Designing a minibinder for a sigma factor 54 core-binding domain

A methionine, with its flexible, oily side chain, sits midway along a helical stretch of this target, with arginines close by. The target is the RNA polymerase sigma factor 54 core-binding domain-containing protein from Rhizobacter sp. Root404, possibly just one domain of it. All structures and outcomes here come from a structural model, and are plausible predictions that no experiment has checked.

Target sequence: MHAHLRAQAERLPLPEAERTLVGTIIDALDDDGYFRQDLADVAARAGLDLERDYFELNTALRLVQSLQPAGVGARTLAESALLQMRRRVRGAAARRASPGSTRDPR

Starting minibinder, 66 residues: SVYLPELYFEQKGELRRYRFYLYEDNSIEPAPGSDMSPEIMEIIKEAVKAVGGNPEDLVDPDEVVN

That methionine is target M85. The binder's first strand, first helix and a later loop all meet the target around it, and the strand continues toward target D32 and Y34. Each round makes substitutions in the binder and is compared with the parent sequence, the best design up to that point.

Q: What does A47L do in the binder's helix?

A: Predicted affinity decreases sharply, and the model cannot place the binder reliably. A47 rests against target A81. Two alanines let helices approach closely, so leucine probably needs more room than is available.

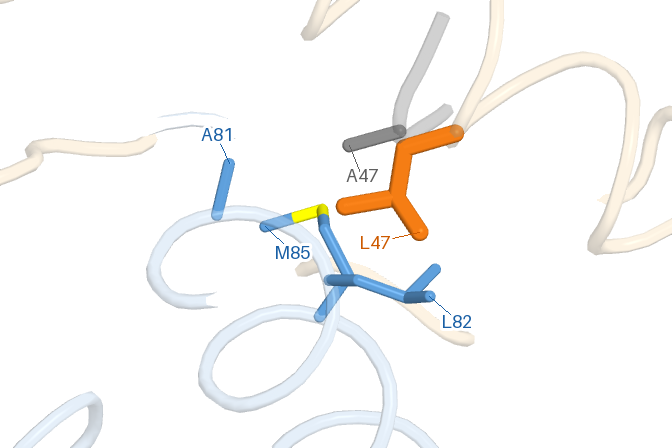
A47L laid onto the parent's pose near target A81, L82 and M85, with the old side chain gray, the new one orange and target residues blue. The close-ups each come from a single predicted structure, whose polar contacts are dashed; the discussion ignores those that don't recur across predictions.

Q: How does E10D/L58I fare?

A: There is a large decrease in predicted affinity, with no dependable binding arrangement. Binder E10 lies against target M1 and D32 and makes a backbone hydrogen bond to Y34. Binder L58 touches target M85, and its backbone bonds to R88. Aspartate shortens one side chain and isoleucine moves the other's branch toward the backbone, but their effects cannot be separated.

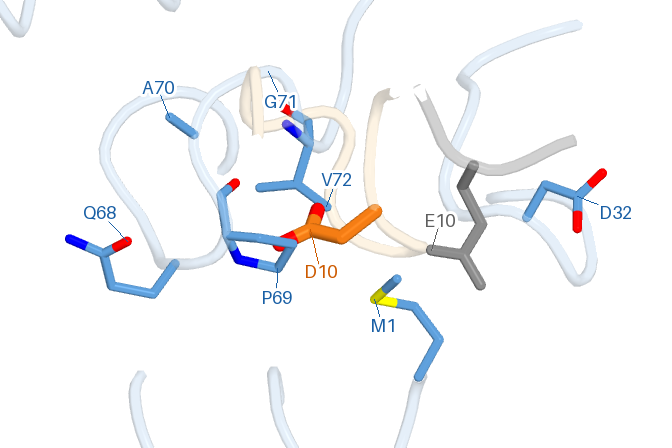
E10D laid onto the parent's pose, with target M1, D32 and Q68 through V72.

Q: What follows from E6R/I43L?

A: Predicted affinity decreases steeply, and the binder's position becomes uncertain. Strand residue E6 has a backbone hydrogen bond to target R88, while helix residue I43 nestles against target L77 and A78. Arginine may be repelled by R88, or leucine may fit less well; either could be responsible.

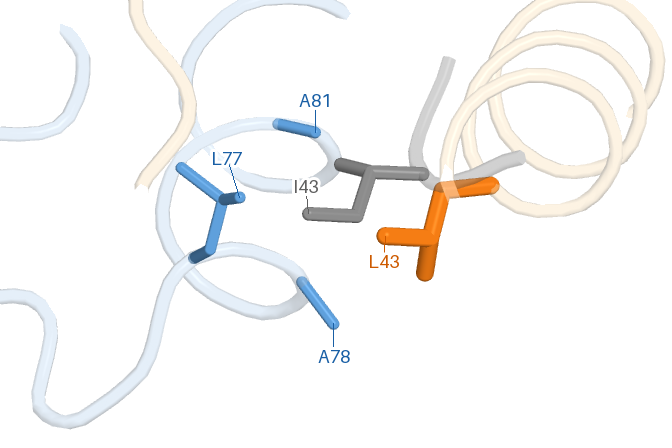
I43L beside target L77, A78 and A81.

Q: What happens with K12E/G13E?

A: Predicted affinity is essentially unchanged, and the parent sequence stays. Both loop positions keep their backbone hydrogen bonds to target D32. The new E13 also touches target D31, bringing like charges together. Main-chain bonding could explain why this loop tolerates such different side chains.

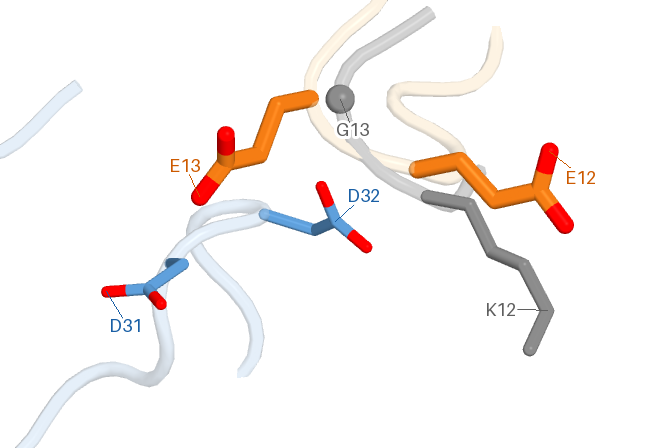
K12E and G13E beside target D31 and D32.

Q: What is the effect of I43M/V51L?

A: The pair greatly decreases predicted affinity and leaves no trustworthy model of the complex. In the parent's helix, I43 meets target L77 and A78, and V51 meets target M85 and V89. Both replacements are hydrophobic but longer, which suggests that shape matters at one or both positions.

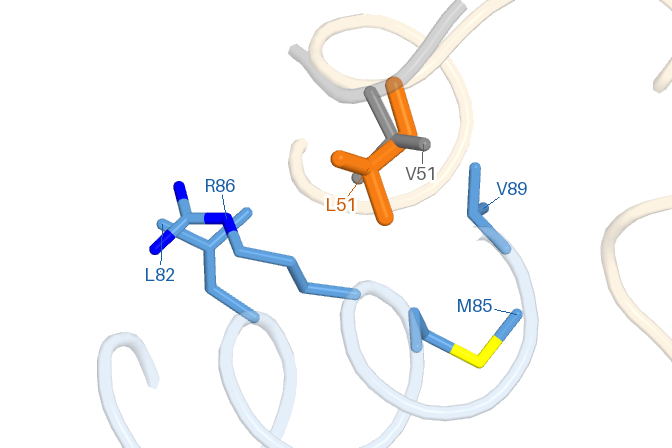
V51L among target L82, M85, R86 and V89.

Q: How does the design respond to F9K?

A: Predicted affinity decreases heavily, and the binder cannot be positioned with confidence. The ring of binder F9 covers target L77, S80 and A81. Lysine likely fails to replace that broad nonpolar surface, and it brings a charge to a mostly oily patch.

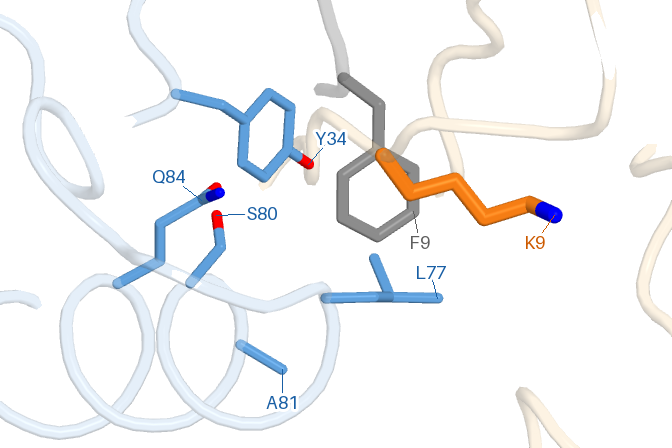
F9K with target Y34, L77, S80, A81 and Q84.

Q: What does A47E do?

A: A large decrease in predicted affinity follows, again without a reliable arrangement. Glutamate would put bulk and charge where binder A47 meets target A81. Since uncharged leucine also fares badly, limited space is the simplest inference.

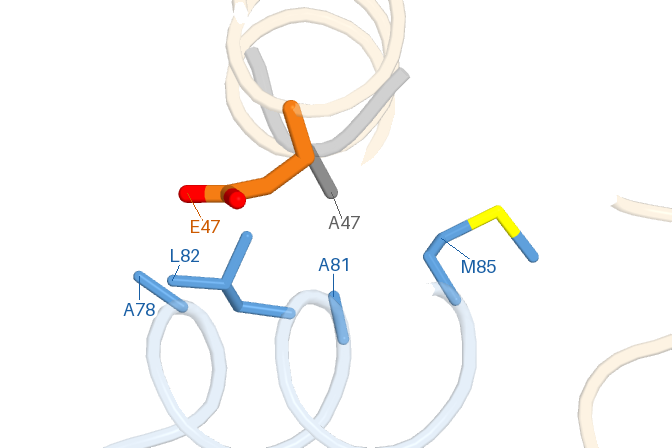
A47E laid onto the parent's pose near target A78, A81, L82 and M85.

Q: What comes of K12R?

A: Predicted affinity holds about level, so the substitution is not adopted. Binder R12 keeps the backbone hydrogen bond to target D32, as lysine and glutamate do. Side-chain charge seems to matter little here.

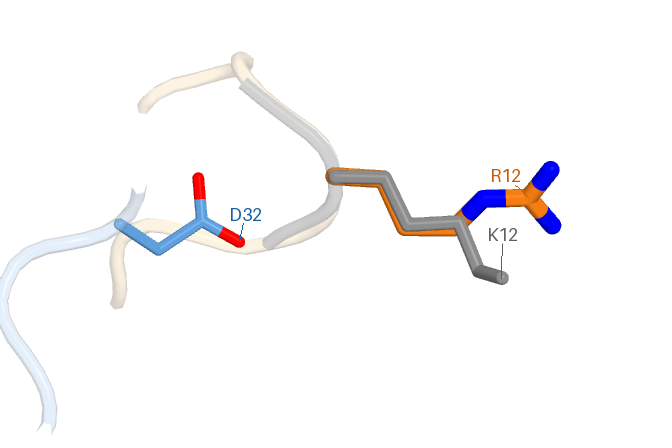
K12R next to target D32.

Q: How does D57E/E63D perform?

A: Predicted affinity decreases. Binder D57 touches target A92 and forms a salt bridge with R96, whereas E57 lies against V89 instead. Shortening binder E63 reduces its salt bridge with target R88 to a glancing contact, and binder L58 loses its backbone bond to R88. Both charges are preserved, so the problem is probably reach, though neither substitution is tested alone.

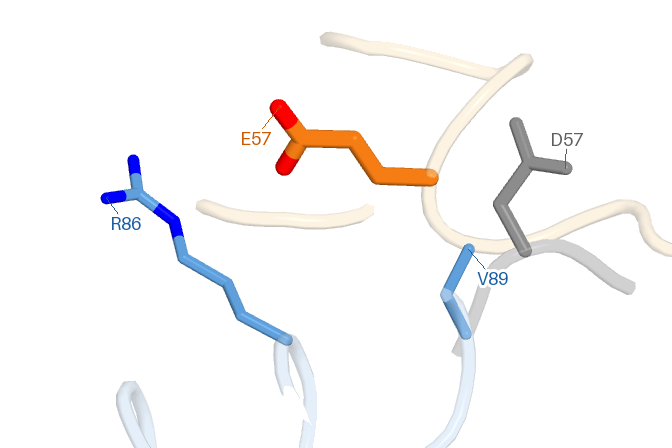
D57E near target R86 and V89, with the parent binder laid onto the new pose.

Q: What results from E6M/K12I?

A: The outcome is a decrease in predicted affinity. Binder M6 has no lasting target contact, and I12 trades the backbone bond to target D32 for contact with M1, G71 and V72. Elsewhere, binder L7 leaves target A81 and binder E10 leaves D32, while binder A47 and V48 reach target M85 and binder D57 reaches V89. The binder appears to shift, and the added contacts may not repay the lost hydrogen bonds.

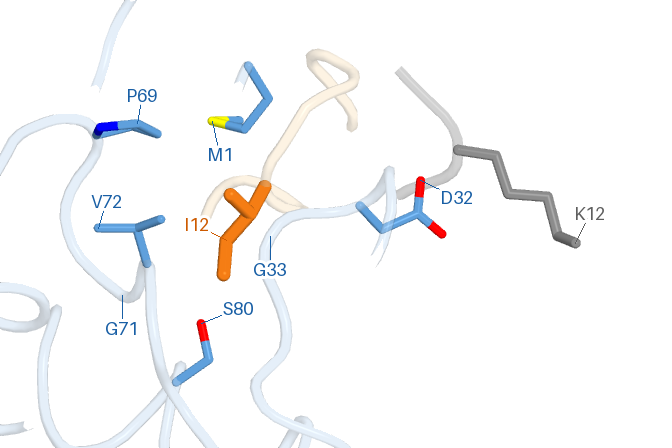
K12I near target M1, D32, G71 and V72, with the parent binder laid onto the new pose.

Q: What does L7E do in the binder's strand?

A: Predicted affinity decreases drastically, and no convincing complex emerges. L7 lies across target A81, Q84 and M85. Glutamate would place a charge against this largely nonpolar surface, probably at the cost of shedding its surrounding water.

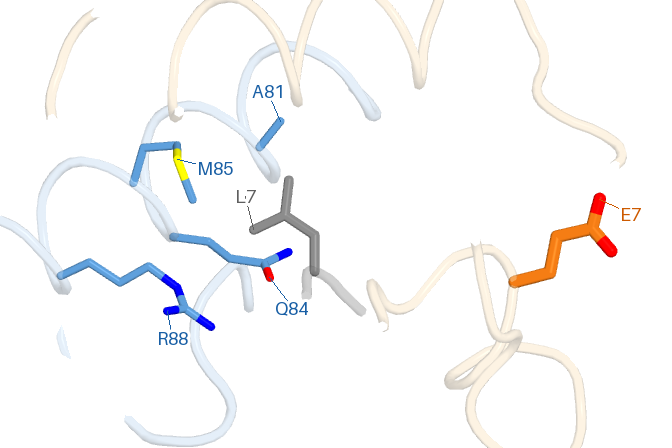
L7E laid onto the parent's pose, with target A81, Q84, M85 and R88.

Q: And L7M?

A: Predicted affinity stays much the same, and the parent keeps its leucine. Binder M7 touches the same target residues, A81, Q84 and M85. Taken with L7E, this suggests that the position needs nonpolar character but allows some variation in shape.

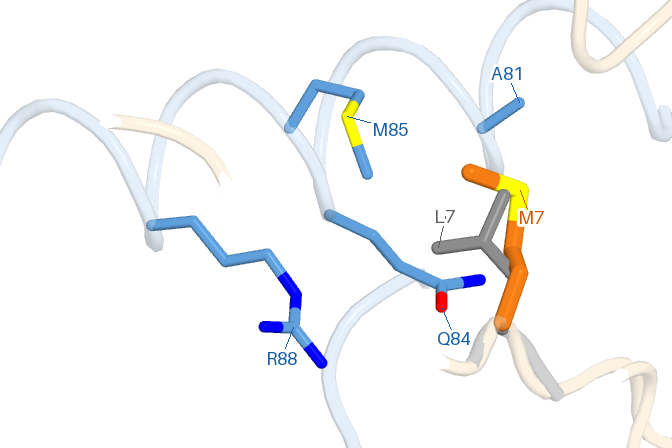
L7M with target A81, Q84, M85 and R88.

Q: What is the result of D60K?

A: Predicted affinity increases, and this variant becomes the parent sequence. Binder loop residue D60 only grazes target R88 and R95; K60 does likewise and also brushes R106. These contacts do not explain the gain, especially since a positive charge now sits near arginines.

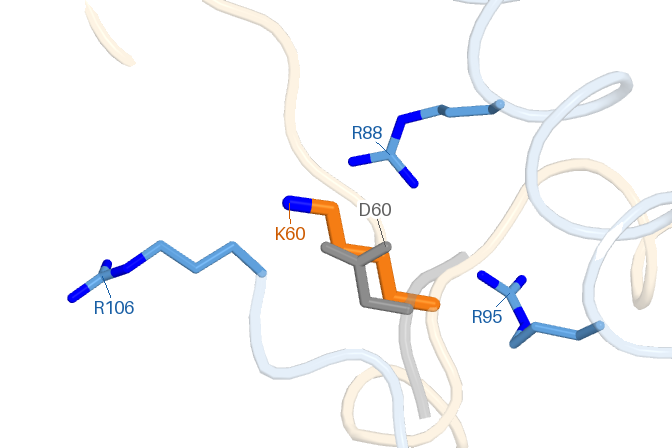
D60K near target R88, R95 and R106.

Q: How does V48I/L58F fare on the parent carrying K60?

A: Predicted affinity increases, and both substitutions join the parent sequence. Binder V48 only skims target M85, but I48 settles against it. Binder F58 keeps leucine's contact with M85 and backbone bond to R88, and adds packing against target R88 and V89. Binder V51 also reaches target R86, while binder D57 loses its contact with A92 and its salt bridge to R96. Fuller nonpolar coverage plausibly outweighs those losses, though the credit belongs to the pair.

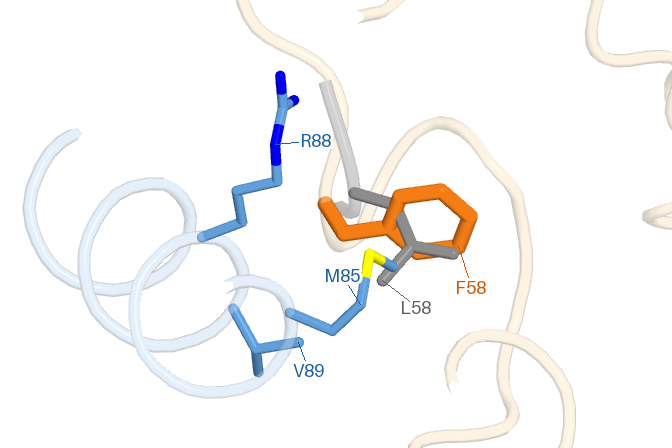
L58F beside target M85, R88 and V89.

Q: What happens with F9M/Q11P?

A: Predicted affinity decreases by a wide margin. Binder M9 keeps target L77 and A81 but loses S80. Binder Q11 has only faint contact with target D32 and L77, whereas P11 presses against L77. Nearby, binder E10 loses target M1, and binder K12 loses its backbone bond to D32. Proline may distort the strand, and methionine may cover less than the ring does; the blame cannot be divided.

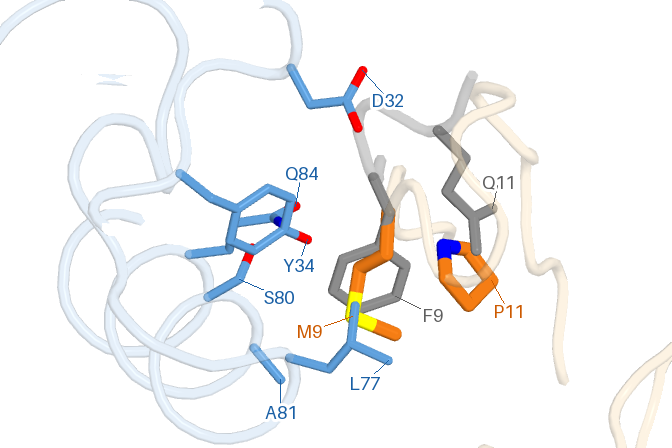
F9M and Q11P with target D32, Y34, L77, S80, A81 and Q84.

Q: What does V51A do?

A: Predicted affinity decreases. Binder A51 still meets target M85 and R86 but no longer reaches V89. Binder I48 loses target M85, and F58 loses its packing against R88. New contacts, from binder A50 to target L82 and from binder D57 to V89 and A92, evidently do not compensate. Valine seems to fill a space that helps seat its neighbors.

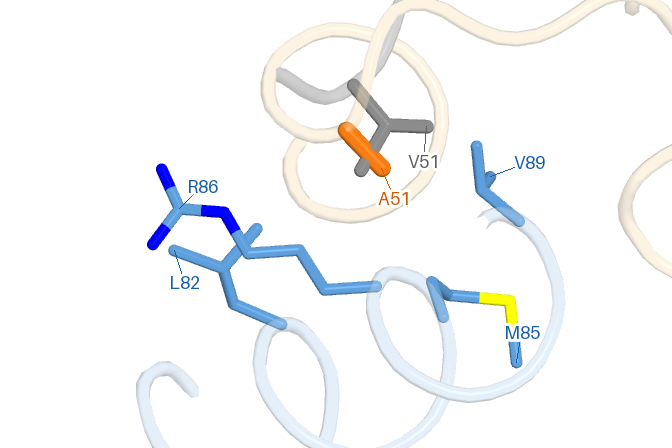
V51A among target L82, M85, R86 and V89.

The best design overall carries V48I/L58F/D60K. Its predicted affinity is far higher than that of the starting design, and its interface is modelled with confidence.

Final sequence: SVYLPELYFEQKGELRRYRFYLYEDNSIEPAPGSDMSPEIMEIIKEAIKAVGGNPEDFVKPDEVVN

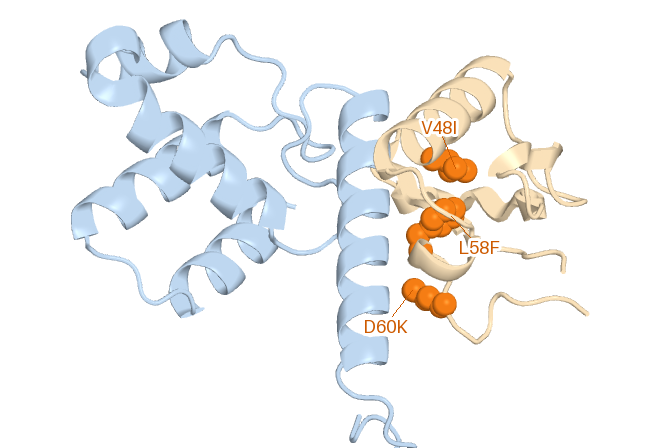
The whole final complex, with the target pale blue, the binder pale orange and side chains that differ from the start as orange spheres.

The predictions favor a closely fitted nonpolar surface along target L77, A81, M85 and V89. On the binder, that means leucine or methionine at 7, phenylalanine at 9, a small alanine at 47 and valine at 51, with I48 and F58 together adding cover around M85. I43 is best retained, although it is only ever changed alongside another residue.

Around that core, the predictions favor backbone hydrogen bonds from binder positions 6 and 58 to target R88, 8 to Q84, 10 to Y34, 12 and 13 to D32, and 59 to R95. Binder E63 supplies a salt bridge to R88, position 12 accepts long side chains of either charge, and lysine is preferred to aspartate at 60 for unclear reasons. They argue against charge at 7 or 9, bulk at 47 and shrinking 51 to alanine, and more tentatively against proline at 11 or any change that pulls the binder's backbone away from target D32 or R88.